Engineer: The target is a MazF family transcriptional regulator from candidate division MSBL1, or possibly one domain of it.

Target sequence: MPYTRGEVVWGPEPFKSVVRPRPWVVLSNEKHPFHGEEYLAATLTTTKRKEVIEIKEEHWIEGGAPKKSYVAPWVIITLKHGDIQEKIGKLKLDFLEKVVEDLKSYISRKND

Starting minibinder: SKEIQREVEKLFKKARKELEKILEKAKKDPNGKEAIKDARRLISWLKIYKEEAPGGAFTKEEAKKILRALKKFFEKQGNEAAKEAEKMLKAMN

Predicted complex (target, then binder):
Amino acid sequence: MPYTRGEVVWGPEPFKSVVRPRPWVVLSNEKHPFHGEEYLAATLTTTKRKEVIEIKEEHWIEGGAPKKSYVAPWVIITLKHGDIQEKIGKLKLDFLEKVVEDLKSYISRKND
Amino acid sequence: SKEIQREVEKLFKKARKELEKILEKAKKDPNGKEAIKDARRLISWLKIYKEEAPGGAFTKEEAKKILRALKKFFEKQGNEAAKEAEKMLKAMN
Repeated sequence: MPYTRGEVVWGPEPFKSVVRPRPWVVLSNEKHPFHGEEYLAATLTTTKRKEVIEIKEEHWIEGGAPKKSYVAPWVIITLKHGDIQEKIGKLKLDFLEKVVEDLKSYISRKND
Repeated sequence: SKEIQREVEKLFKKARKELEKILEKAKKDPNGKEAIKDARRLISWLKIYKEEAPGGAFTKEEAKKILRALKKFFEKQGNEAAKEAEKMLKAMN
């Protein structure tokens, strides 16, 4: 079964000599050309950094984090289905709209 | 301290194994939906702790919050691991 938008999954951090798994939230939907095989996902972190988006308790449909957590909307990767270990939660789609809006602001603008 | 952090990590590894057993049993129980939700939440907490605590991301009070949640859940499940969580909480005071 494909992972769905808003699901938080345990998957690898890329481009490291020692791969360690981290939580990622799936942002892509069924229109992704490789949906079911690949997903666009944003990182979750407990480290507050500039421009992160705080995840509040009410944003979790399932799962959760043991302390204040954030999404870094500019940390986007393609996750392969076979590299995802498991689903560990789900976030509300209303919350993800904010993540996507911030991501879009980093990629495109009217006068590019 | 390093000693307390090491003991907490050891307890959390053991607790995760117990949570996974409870989760698998709850999947087969028609009344298991709340236990599934709770176990998955706590498993995710312990995975995050394992990855970030060696880097110093968790305070003593944040570790105690996890321990209190584990104790409460294991008590509800009738699981003896609750006693280990309580013992650790007392040792951290």

What is the site like?

Analyst: The binder's second helix lies against the target's Trp10, Ile88 and the loop from Gly63 to Lys67, with charged residues nearby. All structures and binding effects here are computed, and none has been tested experimentally.

Engineer: In the binder's second helix, Arg40 has no steady contact, while Ile48 packs on target Trp10, Ala65 and Pro66. What's the likely effect of Arg40Glu with Ile48Phe?

Analyst: Likely a gain in binding, so both carry forward. Phe48 reaches target Pro23, Trp60, Gly64, Ala65, Pro66 and Ile88, suggesting the ring fills this largely nonpolar patch better. Glu40 sits against the target's like-charged Glu62. Neither mutation is tested alone.

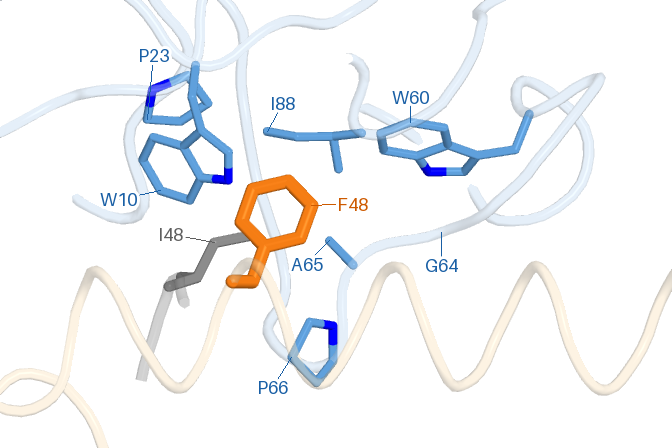
Ile48Phe near target Trp60, Pro66 and Ile88, with the old side chain gray, the new orange and target residues blue. Only one of the repeated predictions is pictured each time, with dashes for its possible hydrogen bonds; some don't hold up in repeat predictions, and the text doesn't count them.

Engineer: Binder loop residue Phe58 packs on target Pro66 and Lys67. In the third helix, Glu62 salt-bridges that lysine and Lys65 hydrogen-bonds to the proline's backbone. What do Phe58Tyr, Glu62Ala and Lys65Tyr do to affinity?

Analyst: They sharply reduce predicted affinity, and no reliable binding pose emerges. Removing the charged partners of that target loop may contribute.

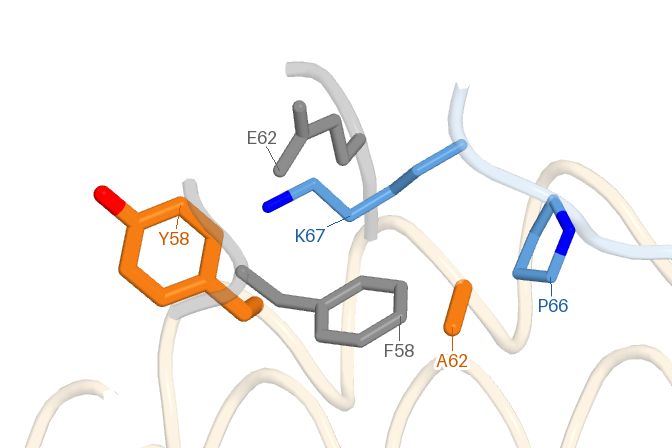
Phe58Tyr and Glu62Ala, overlaid on the earlier pose, beside target Pro66 and Lys67.

Engineer: I need to at least match the best design so far. Do Glu51Leu, Glu52Arg and Glu62Arg clear that bar? Binder Glu51 packs on target Trp10, Glu52 grazes Trp10, Arg20 and Pro23, and Glu62 pairs with Lys67.

Analyst: No, the variant is predicted to fall short. Leu51 keeps the tryptophan contact, but Arg52 lies near target Arg20 and Arg62 near target Lys67, so repulsion is plausible.

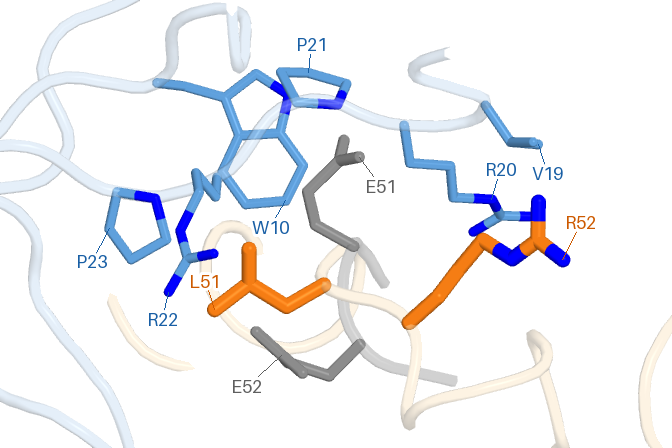
Glu51Leu and Glu52Arg near target Trp10, Arg20 and Pro23.

Engineer: Binder Arg41, in the second helix, brushes target Gly63 and Gly64; Ile66, in the third, packs on target Pro66. Verdict on Arg41His with Ile66Tyr?

Analyst: Strongly detrimental in the prediction, with no trustworthy pose. Tyrosine might crowd the proline, but the contacts don't settle the cause.

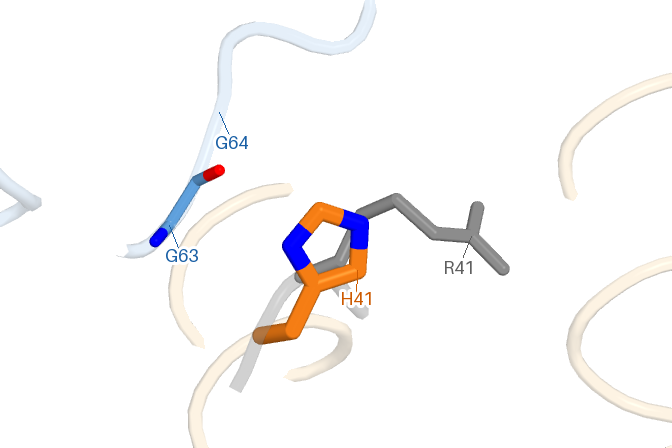
Arg41His beside target Gly63 and Gly64.

Engineer: Binder Ser44, in the second helix, nestles against target Gly63 and Gly64, hydrogen-bonding to the backbones of Gly64 and Ile88. Phe48 fills the nonpolar patch, and Glu52 makes only glancing contact. With Ser44Tyr, Phe48Leu and Glu52Ser, is binding tighter?

Analyst: No, it is expected to be much weaker, and the binder's placement is uncertain. Tyrosine may not fit the serine's space, while leucine may underfill the patch.

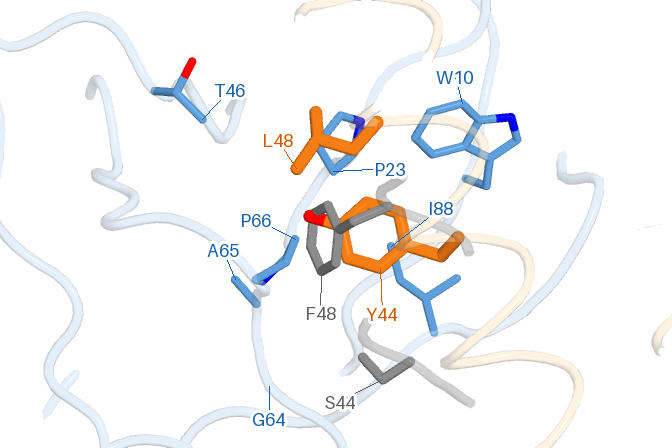
Phe48Leu and Ser44Tyr near target Trp10, Gly64, Pro66 and Ile88.

Engineer: Where does a variant with Glu51Asp, Glu52Thr and Glu62Gly stand? The binder's glutamates respectively touch target Trp10, skim Arg20 and bridge to Lys67.

Analyst: Behind the best design so far, by prediction. None of the replacements keeps a steady contact, probably for lack of reach, and binder Phe58 loses target Pro66 and Lys67.

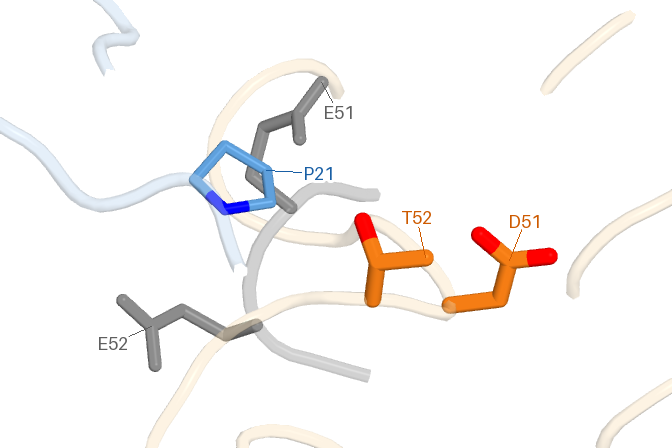
Glu51Asp and Glu52Thr near target Pro21, with the old binder overlaid on the new pose.

Engineer: Binder Glu40 rests on target Glu62, and Ser44 bonds to the target backbone. What's the likely effect of Glu40Ala with Ser44Met?

Analyst: Likely a large loss in binding, with no dependable pose. Alanine removes a like charge, but methionine cannot make the serine's hydroxyl bonds, which may matter more.

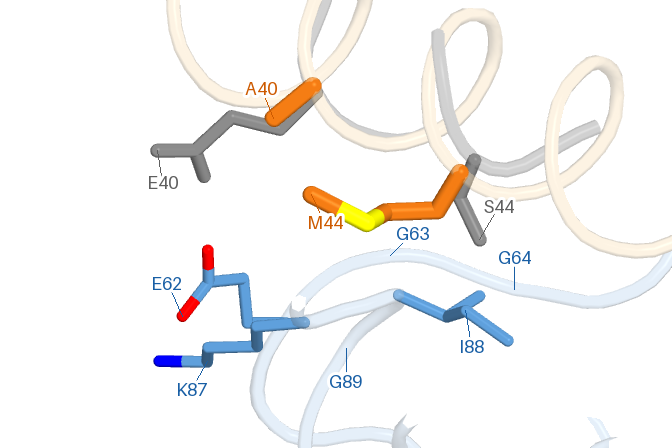
Ser44Met and Glu40Ala, overlaid on the earlier pose, near target Glu62, Gly64 and Ile88.

Engineer: Binder Ser44 and Lys65 both bond to the target's backbone, the lysine at Pro66. What do Ser44Asn and Lys65Phe do to affinity?

Analyst: Predicted affinity drops steeply, and the pose is unresolved. Asparagine is polar but bulkier than serine, and phenylalanine cannot replace the lysine's hydrogen bond; either could be responsible.

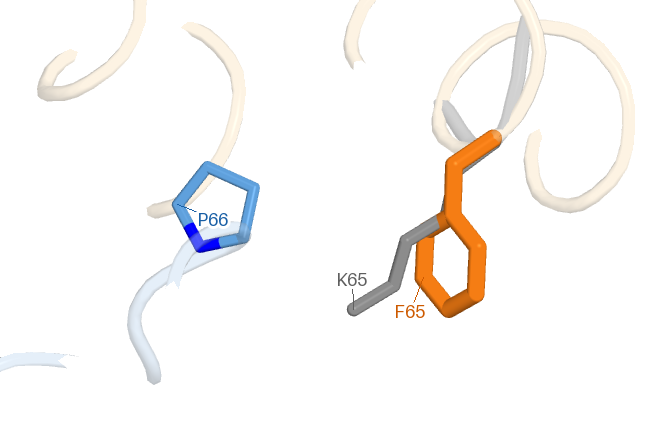
Lys65Phe, overlaid on the earlier pose, beside target Pro66.

Engineer: Do Glu40Tyr, Ser44Arg and Glu52Asp clear the bar? The binder's original residues respectively meet target Glu62, sit against the glycines and graze Trp10.

Analyst: No, the prediction falls far short and offers no credible pose. Arginine may be too large to sit so near the target's backbone.

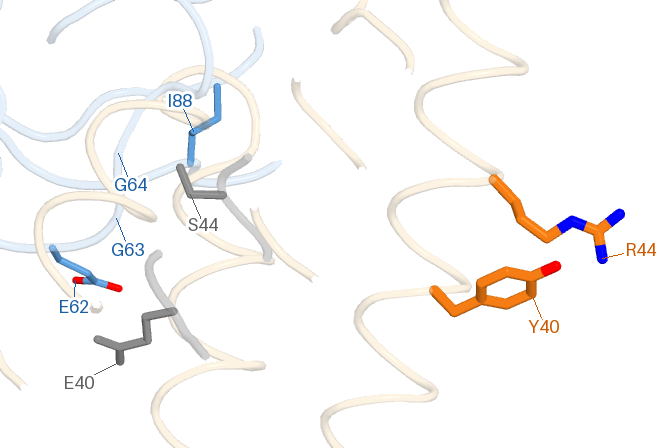
Ser44Arg and Glu40Tyr, overlaid on the earlier pose, near target Glu62, Gly63 and Ile88.

Engineer: Verdict on Glu40Lys, Arg41Lys and Glu51His? Binder Glu40 touches target Glu62, Arg41 skims the glycines, and Glu51 leans on Trp10.

Analyst: Predicted to be beneficial, making this the best design so far. Lys40 packs on target Glu62 without the like charge, Lys41 salt-bridges Glu57, and His51 hydrogen-bonds to Trp10 and Glu86. Binder Pro54 also gains packing. Better polar pairing probably helps, though the credit can't be divided.

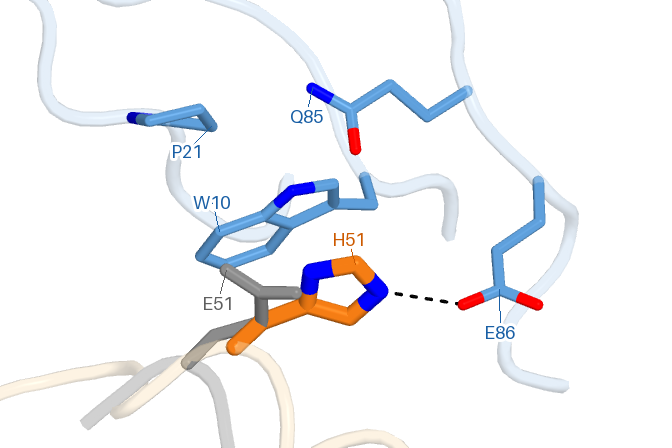
Glu51His near target Trp10, Gln85 and Glu86.

Engineer: Binder Phe58 covers target Pro66 and Lys67, and binder Glu62 pairs with that lysine. Do Phe58Asp and Glu62Asp tighten binding?

Analyst: No, modeled binding is weaker. Asp62 keeps the salt bridge, but Asp58 only brushes the lysine, so lost aromatic packing is a reasonable suspect.

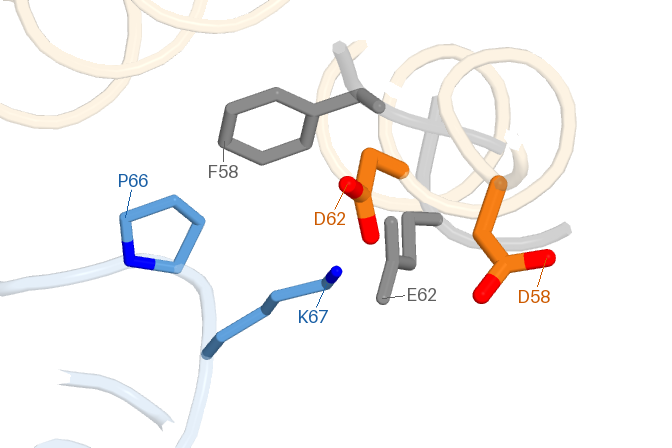
Glu62Asp and Phe58Asp beside target Pro66 and Lys67.

Engineer: Binder Lys40 touches target Glu62, Phe48 occupies the nonpolar patch, and Ile66 meets target Pro66. Where do Lys40Tyr, Phe48Tyr and Ile66Leu leave us?

Analyst: Far behind in predicted binding. Tyr40 makes little contact, and Leu66 none that lasts. Tyr48 stays in the patch but trades target Trp60 for Trp10; its hydroxyl may suit those surroundings poorly.

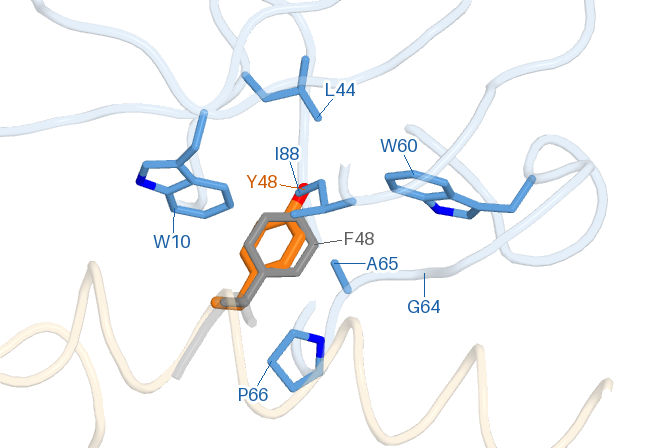
Phe48Tyr near target Trp10, Trp60, Pro66 and Ile88.

Engineer: Binder Ser44 holds the target backbone, and loop residue Pro54 packs on target Pro23, Leu44, Thr45 and Thr46. What's the likely effect of Ser44Gly with Pro54Tyr?

Analyst: Likely a large loss in binding. Tyr54 adds packing on target Trp10 and hydrogen bonds to Thr45, Lys67 and Ser69, but Gly44 loses the serine's bonds. Glycine may also loosen the helix, and removing proline the loop.

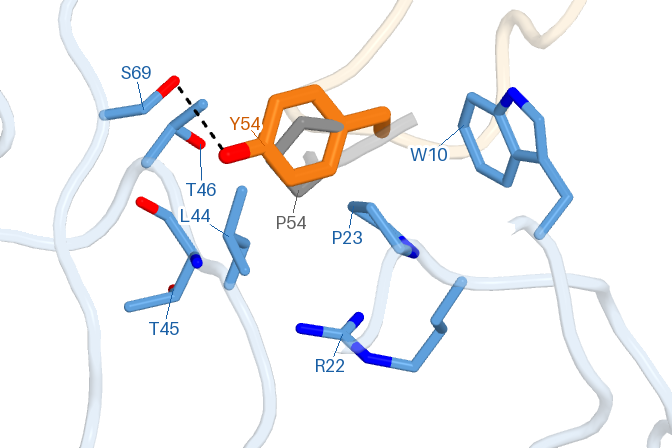
Pro54Tyr near target Trp10, Pro23, Thr45 and Ser69.

Engineer: Binder His51 hydrogen-bonds to target Trp10 and Glu86, while Glu62 bridges to target Lys67. What do His51Phe and Glu62Lys do to affinity?

Analyst: They greatly lower the computed affinity. Phe51 packs on target Trp10, Arg22 and Pro23 without hydrogen bonding, and Lys62 loses the salt bridge. The extra packing apparently can't compensate.

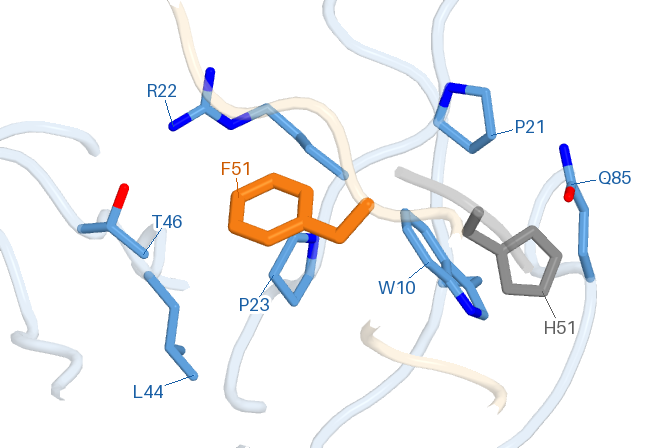
His51Phe near target Trp10, Arg22 and Pro23.

Engineer: Binder Lys40 rests on target Glu62, and loop residue Gly55 hardly reaches target Thr46. Do Lys40Glu and Gly55Phe clear the bar?

Analyst: Yes, the variant is predicted to surpass it, and both carry forward. Phe55 packs on target Arg20 and Pro21, and binder Lys50 gains a salt bridge to Glu86. Glu40 restores the like-charge pairing, so the new ring is the likelier help, though that isn't isolated.

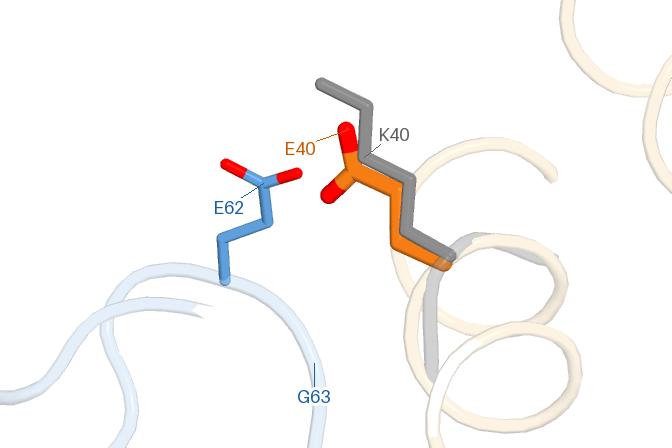
Lys40Glu beside target Glu62 and Gly63.

Engineer: Verdict on Ser44Asn with Phe55Gln? The binder's serine bonds to target Gly64 and Ile88, and its phenylalanine covers Arg20 and Pro21.

Analyst: Predicted to be highly detrimental. Asn44 keeps only the Ile88 bond, Gln55 swaps packing for a bond to Pro21's backbone, and binder Phe48 loses target Trp10 and Trp60. The larger residue at 44 may shift the helix.

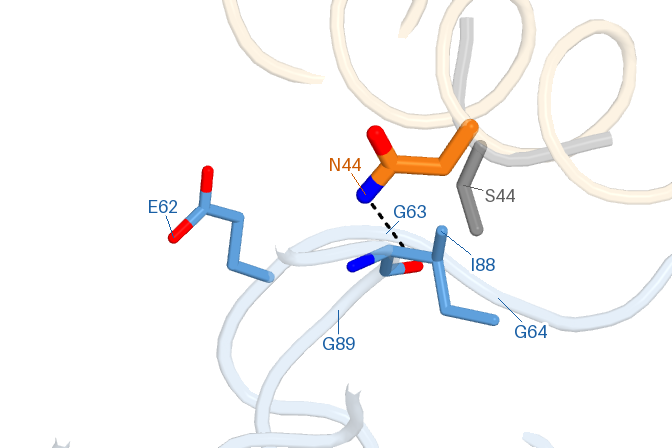
Ser44Asn near target Gly63, Gly64 and Ile88.

Engineer: In the binder's second helix, Lys37 has no steady contact, Lys50 pairs with target Glu86, and His51 bonds to Trp10, Gln85 and Glu86. Is binding tighter with Lys37Leu, Lys50Leu and His51Glu?

Analyst: No, it is predicted to be far weaker. Neither leucine engages the target. Glu51 keeps contact with Trp10 and Gln85 but puts negative charge beside Glu86, probably a penalty even though binder Lys47 now bridges to that glutamate.

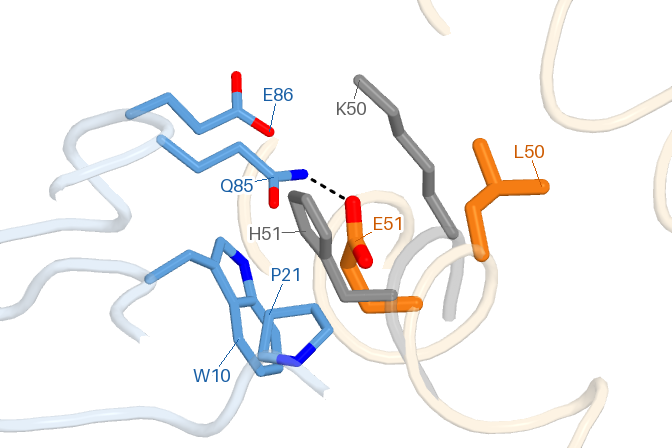
His51Glu and Lys50Leu near target Trp10, Gln85 and Glu86.

Engineer: Which design is best overall?

Analyst: The one carrying Arg40Glu, Arg41Lys, Ile48Phe, Glu51His and Gly55Phe. Its predicted binding is far better than the start's, with a confidently modeled interface.

Final sequence: SKEIQREVEKLFKKARKELEKILEKAKKDPNGKEAIKDAEKLISWLKFYKHEAPFGAFTKEEAKKILRALKKFFEKQGNEAAKEAEKMLKAMN

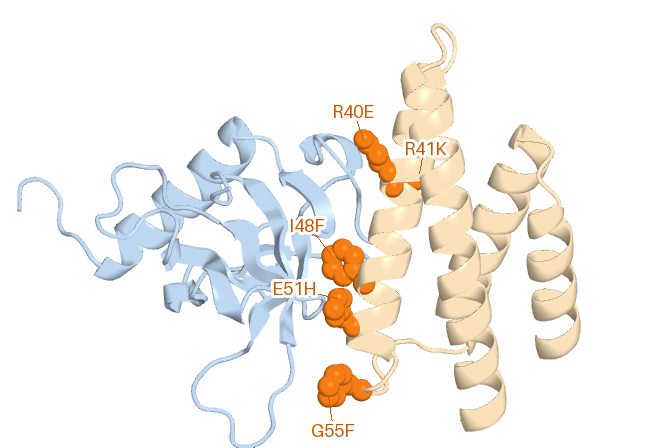
The final complex, with the target pale blue, the binder pale orange and changed side chains as orange spheres.

Engineer: So what does this target want from a binder?

Analyst: The predictions favor phenylalanines at binder position 48 for the patch around target Trp60, at 55 for Arg20 and Pro21, and at 58 for Pro66 and Lys67. Position 44 appears to need serine's small size and hydroxyl: every variant replacing it fares far worse, though always alongside other mutations.

Around that core, they favor Lys41 facing target Glu57, Lys50 and His51 facing Glu86, and binder Glu62 facing Lys67, with Lys65 and Ile66 retained against Pro66. Position 40 accommodates either charge. They disfavor crowding the target's glycine loop, placing positive charge near its Arg20 or Lys67, and trading polar partners for extra packing.